Designing a minibinder for a bacterial RusA family endodeoxyribonuclease

The surface this binder covers consists of a short strand, a helical stretch bearing nonpolar side chains and a glutamate, and the adjoining loops. It belongs to a bacterial RusA family crossover junction endodeoxyribonuclease. Every structure and binding outcome described here comes from computational prediction, not measurement.

Target sequence: MVFEFLIPERPVSLQTKNRANLQDWKRFVACEAAKTWGNDAPIDSRDLQLTLVYLCGNDPVDIDNIIKPIQDALVGLVYADDILVTDVESRRRPLTGTYDVALCPELVLQGLASGDECVYVRVSAQPQLEDKL

Starting binder: MRGLDKLIDRAGEPLSSEEWERIILAYLRAARAEGLAVAVFLDDDDLIEIRVLEPDPDSPEGRPVVVARLRKRRER

The binder's first helix lays W20, E21, I24, L25, L28, R29 and R32 against the target between V101 and G115. Its second strand forms backbone hydrogen bonds from V38, V40 and L42 to target Y99, G97 and T96, respectively. All mutations are in the binder, and each design is built from and compared with the working design, the best so far.

Q: Loop residue P14 has no lasting contact with the target. What does P14R do?

A: It is predicted to boost binding and enters the working design. The arginine makes no steady contact either, so the interface does not explain the gain.

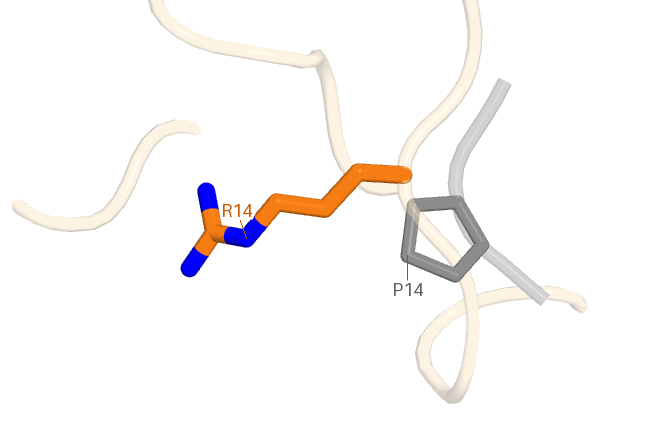
P14R, with the old side chain gray and the new one orange; target residues, blue in close-ups, are too distant to appear. Dashes in these pictures mark polar contacts in a single prediction; only those that persist from model to model count as bonds in the text.

Q: V40 pairs its backbone with target G97. How does V40R fare?

A: This design is a poorer predicted binder. R40 only grazes target G97 and T98, while binder A37, A39 and F41 now pair with target V101, Y99 and G97. Binder W20 also leaves target S114 and G115. The long, charged side chain probably fits badly, shifting the strand pairing by one residue.

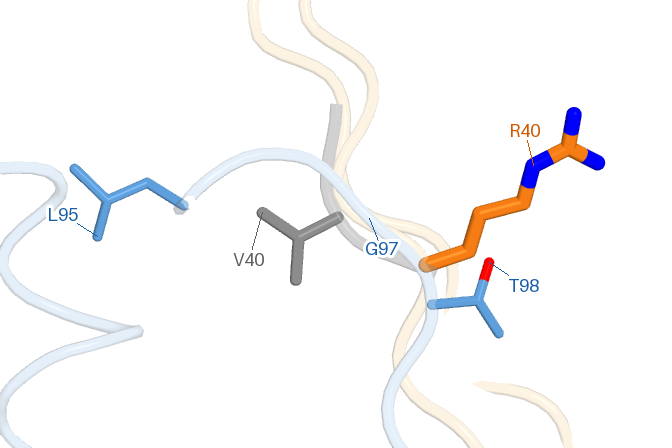
V40R beside target L95, G97 and T98.

Q: V38 bonds to the backbone of target Y99 and rests against V101. What follows from V38A?

A: The mutation is expected to reduce affinity. Both contacts survive, but binder L42 loses its bond to target T96. Alanine likely fills the space beside V101 less fully.

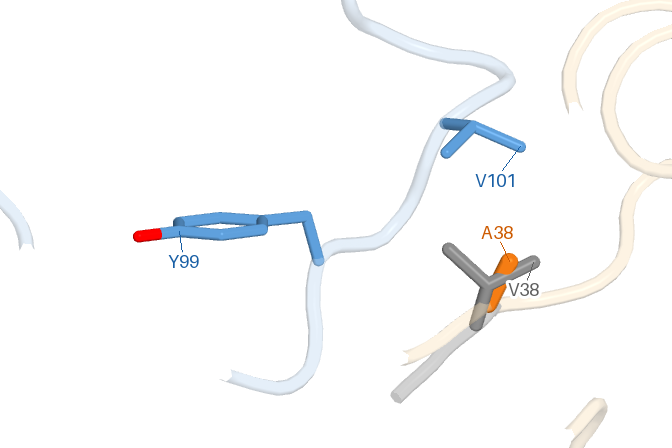
V38A with target Y99 and V101.

Q: L28 sits against target L109 and A113. What is the effect of L28M?

A: The result is inferior by the score, although methionine also reaches target L112. Its flexibility may cost more than the extra contact returns.

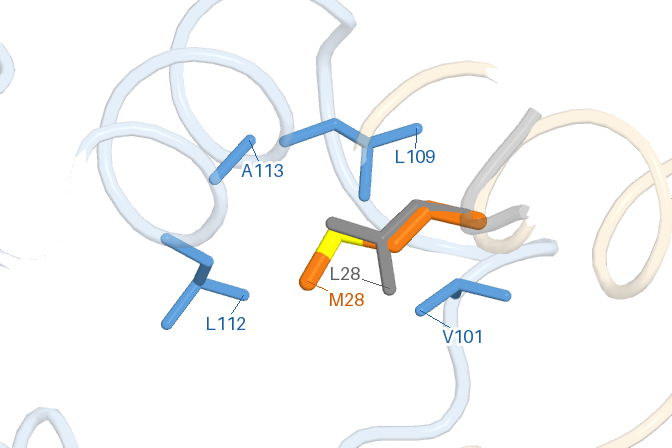
L28M among target V101, L109, L112 and A113.

Q: L25 contacts target L109, Q110 and A113, and V40 pairs with G97. What happens with L25P/V40L?

A: It is expected to be a far weaker binder, and no reliable bound arrangement emerges. Proline could disrupt the helix, but the two mutations cannot be judged separately.

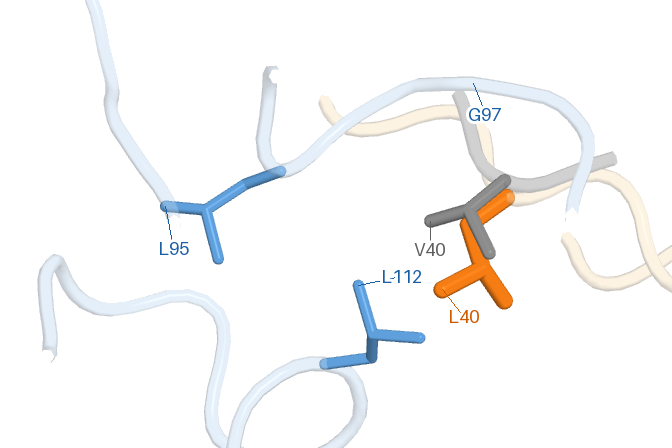
V40L near target L95, G97 and L112.

Q: W20 lies against target S114 and G115. How does W20H compare?

A: Predicted binding is essentially unchanged, and the working design keeps tryptophan. Histidine only brushes target A113 and S114, while binder L28 gains target L112. The large ring seems dispensable.

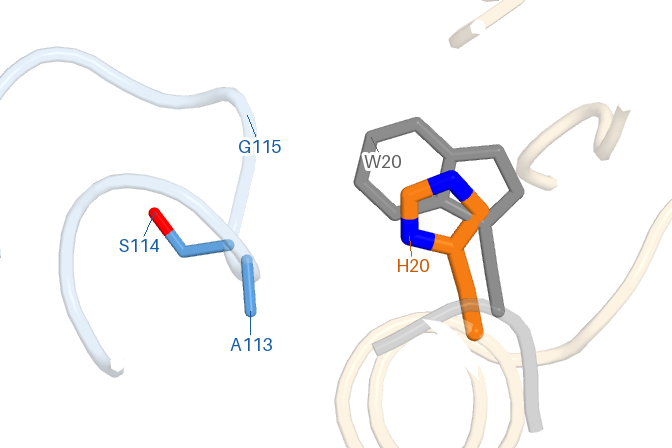
W20H beside target A113, S114 and G115.

Q: V40 meets target G97 through its backbone. What does V40G do?

A: It is predicted to diminish binding sharply. Glycine hardly contacts target T96 and G97, binder L42 loses its bond to T96, and binder W20 leaves target S114. Valine favors a strand conformation, so flexible glycine probably loosens the pairing.

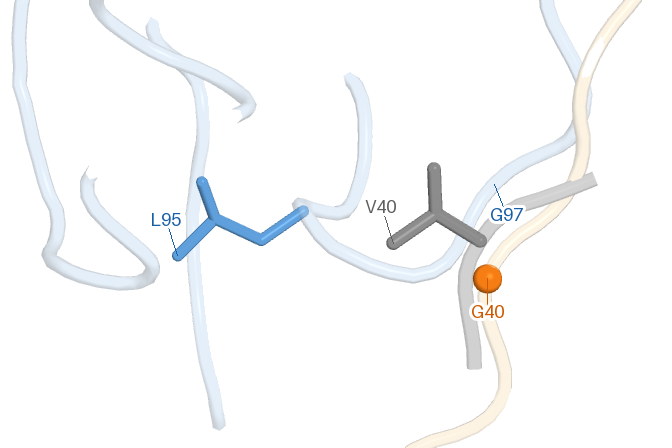
V40G with target L95 and G97.

Q: V38 pairs with target Y99 and touches V101. What about the similarly shaped side chain in V38T?

A: This is a much poorer predicted binder, despite keeping both contacts. Threonine swaps a methyl for a hydroxyl, and burying that polar group beside target V101 may cost more than shrinking to alanine.

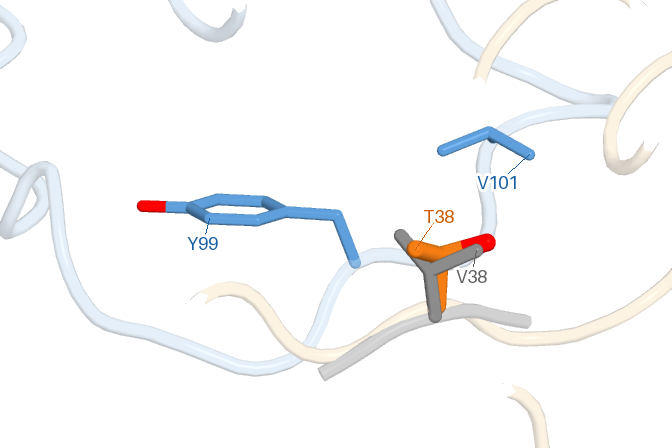
V38T with target Y99 and V101.

Q: W20 covers target S114 and G115, while L25 covers L109, Q110 and A113. How does W20Y/L25A fare?

A: The pair is expected to reduce affinity. Tyrosine skims target A113 through G115, and alanine scarcely reaches A113. Since position 20 tolerates histidine, lost leucine packing is a plausible cause, though neither mutation is tested alone.

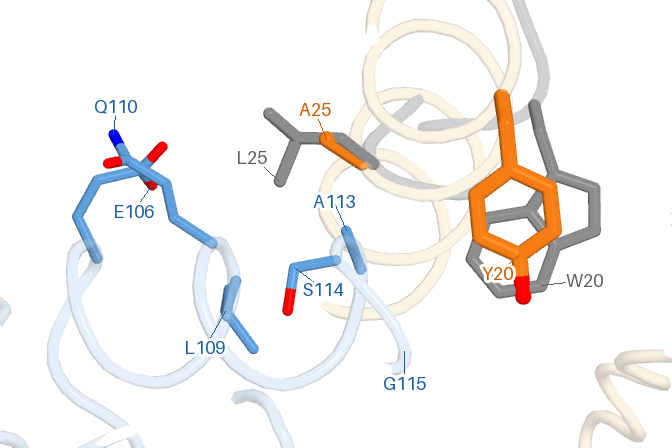
W20Y/L25A facing target E106, L109, Q110 and A113 through G115.

Q: Loop residue L36 lightly touches target D100, V101 and A102, and V38 meets Y99 and V101. What follows from L36A/V38A?

A: The design is far inferior by the score. Those contacts persist, while binder L42 trades its hydrogen bond to target T96 for packing. The drop exceeds that of V38A alone, suggesting that L36 helps enclose this nonpolar patch or supports the binder's fold.

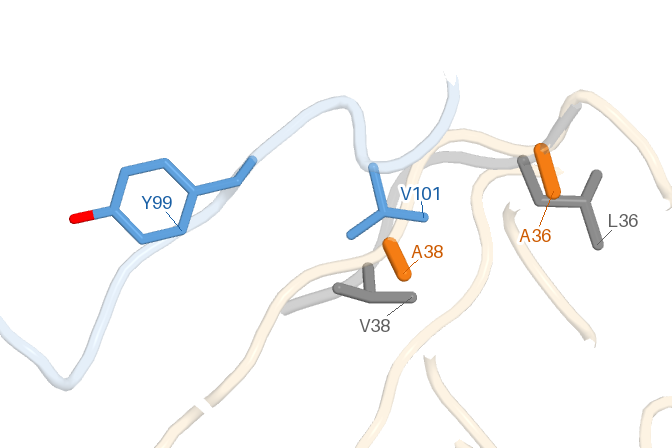
L36A/V38A near target Y99 and V101.

Q: R32 lies along target V101, A102 and L109, hydrogen-bonds to the C104 backbone and forms a salt bridge with E106. What does R32I do?

A: A far weaker binder is expected, with no dependable placement on the target. Isoleucine can supply neither polar interaction, which likely contributes.

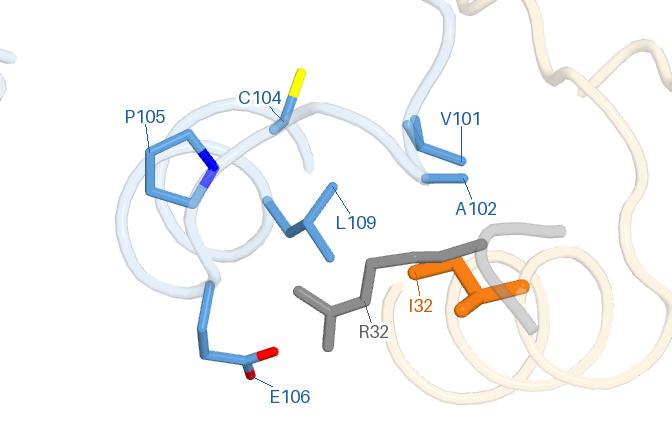
R32I amid target V101, A102, C104, E106 and L109.

Q: Starting from those same arginine contacts, how does R32V fare?

A: It is predicted to diminish binding. Valine retains only target V101 and A102, presumably lacking the reach and charge for the rest. The contacts do not explain why it suffers less than isoleucine.

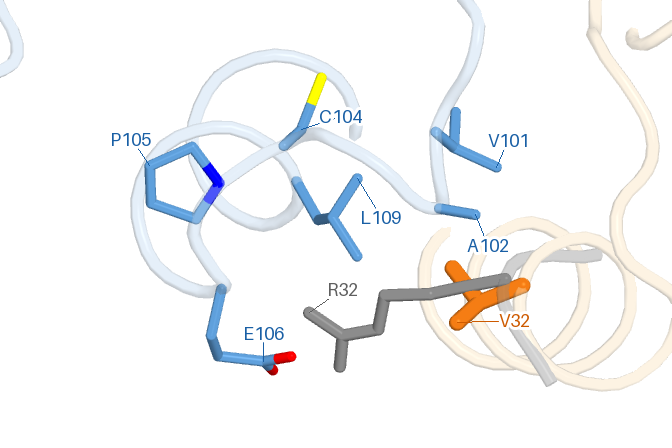
R32V amid target V101, A102, C104, E106 and L109.

Q: In the binder's loops, G3 has no steady target contact and A37 grazes target Y99, D100 and V101. What happens with G3A/A37P?

A: The pair is expected to enhance affinity, and both join P14R in the working design. Proline brushes target Y99 and D100, and binder L28 gains target L112. Either mutation might help by stiffening a loop, but their effects are not separated.

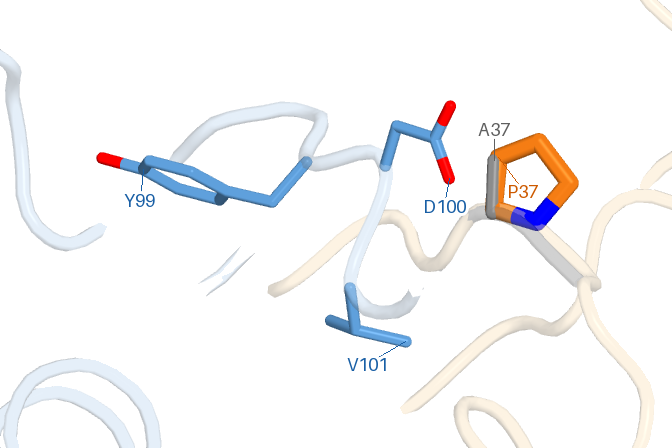
A37P beside target Y99, D100 and V101.

Q: L28 now contacts target L109, L112 and A113. What is the effect of L28I?

A: It gives a poorer predicted binder. Isoleucine gains target V101 but loses L112. Together with the methionine result, this suggests that leucine's shape matters beyond its nonpolar character.

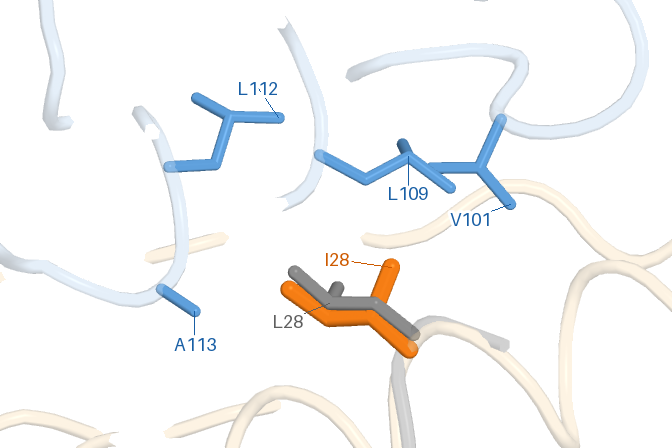
L28I among target V101, L109, L112 and A113.

Q: V38, now next to a proline, still meets target Y99 and V101. How does V38T fare here?

A: It is expected to reduce affinity greatly. Both contacts remain, and binder A39 adds one with target T98, so the buried hydroxyl is again the likely cost.

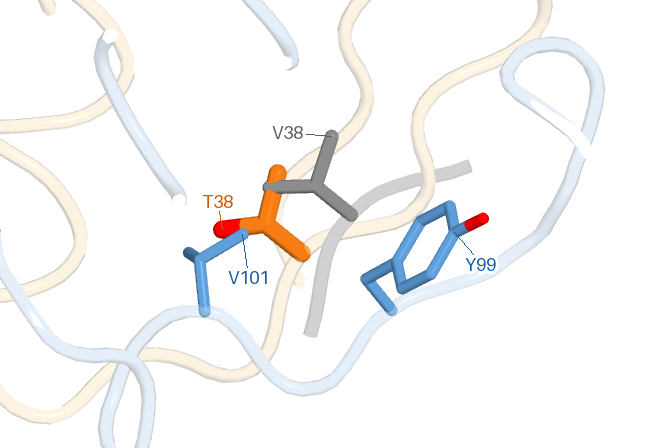
V38T alongside target Y99 and V101.

Q: L36 now grazes only target V101, while V38 holds Y99 and V101. What does L36A/V38A do in this setting?

A: The design is far inferior by the score, and this time no convincing complex is predicted. Trimming both side chains probably removes too much nonpolar support.

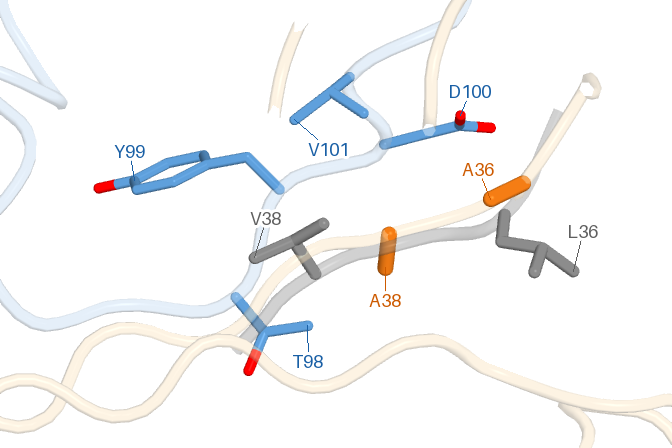
L36A/V38A near target T98 through V101.

Q: L7, in the binder's first strand, makes no persistent target contact. What follows from L7E?

A: A stronger binder is expected, and the working design takes on L7E. Glutamate has no steady target partner either, leaving the gain unexplained by contacts.

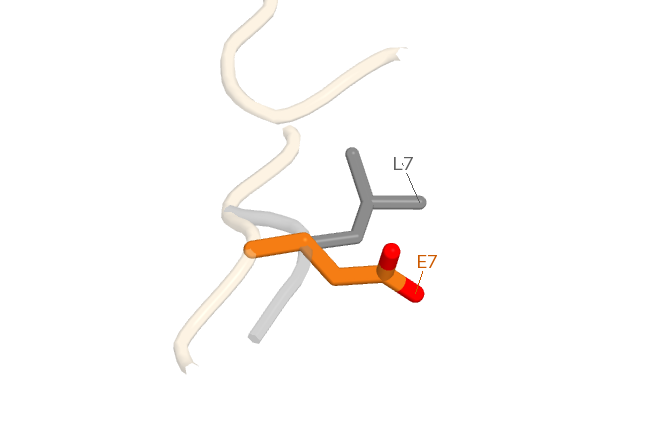
L7E, with no target residue near enough to draw.

Q: R29 forms a salt bridge with target E106. How does R29G compare?

A: It is predicted to diminish binding severely. The bridge disappears, and binder L28 loses target L112. Glycine probably compounds the missing charge by destabilizing the helix.

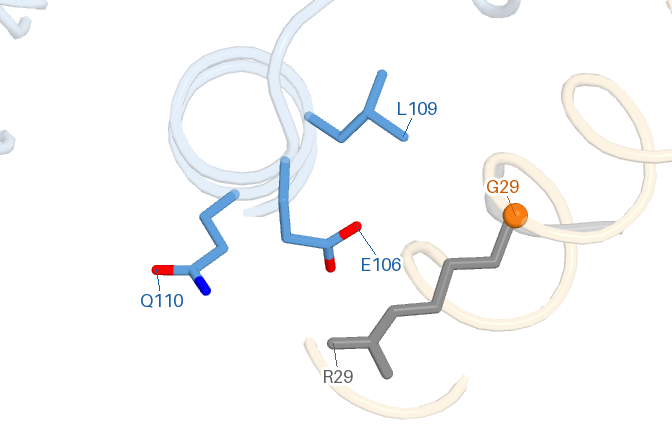
R29G opposite target E106, L109 and Q110.

Q: K72, in the binder's fourth strand, hydrogen-bonds to the target S114 backbone and forms a salt bridge with D116. What does K72L do?

A: The design is superior by the score, so K72L is kept. Leucine makes no steady target contact, but binder R74 takes over both interactions, while binder W20 loses contact with target A113. Arginine may serve this loop better than the lysine does.

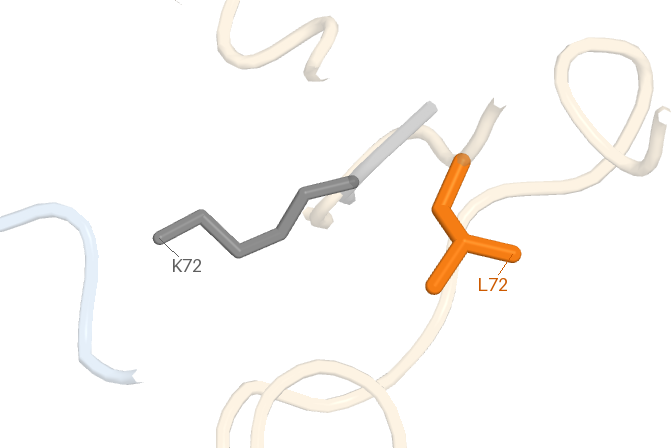
K72L, with the old binder laid onto the new pose and no target residue near enough to draw.

The best design overall carries G3A/L7E/P14R/A37P/K72L. It is a far better predicted binder than the start, and its interface is modelled with confidence.

Final binder: MRALDKEIDRAGERLSSEEWERIILAYLRAARAEGLPVAVFLDDDDLIEIRVLEPDPDSPEGRPVVVARLRLRRER

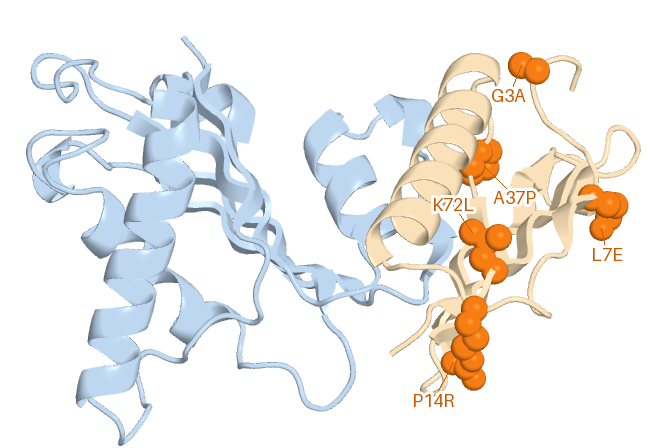
The whole final complex, with the target pale blue, the binder pale orange and the changed side chains as orange spheres.

The predictions favor a binder that pairs a strand with target T96 through Y99 and lays a helix across target V101, L109 and A113. On the binder's strand, they prefer nonpolar, strand-forming valines at 38 and 40, supported by L36. On its helix, they favor leucine at 28 and probably 25, with arginines at 29 and 32 reaching target E106. Binder R74 supplies a positive charge for target D116, while position 20 tolerates histidine.

The predicted gains come from mutations at the edge of this interface or away from it, with the central side chains preserved. The changes to avoid, by these predictions, are a polar or smaller residue at 38, glycine or arginine at 40, a reshaped side chain at 28, loss of either arginine facing target E106, and probably helix-breaking residues along the contact helix.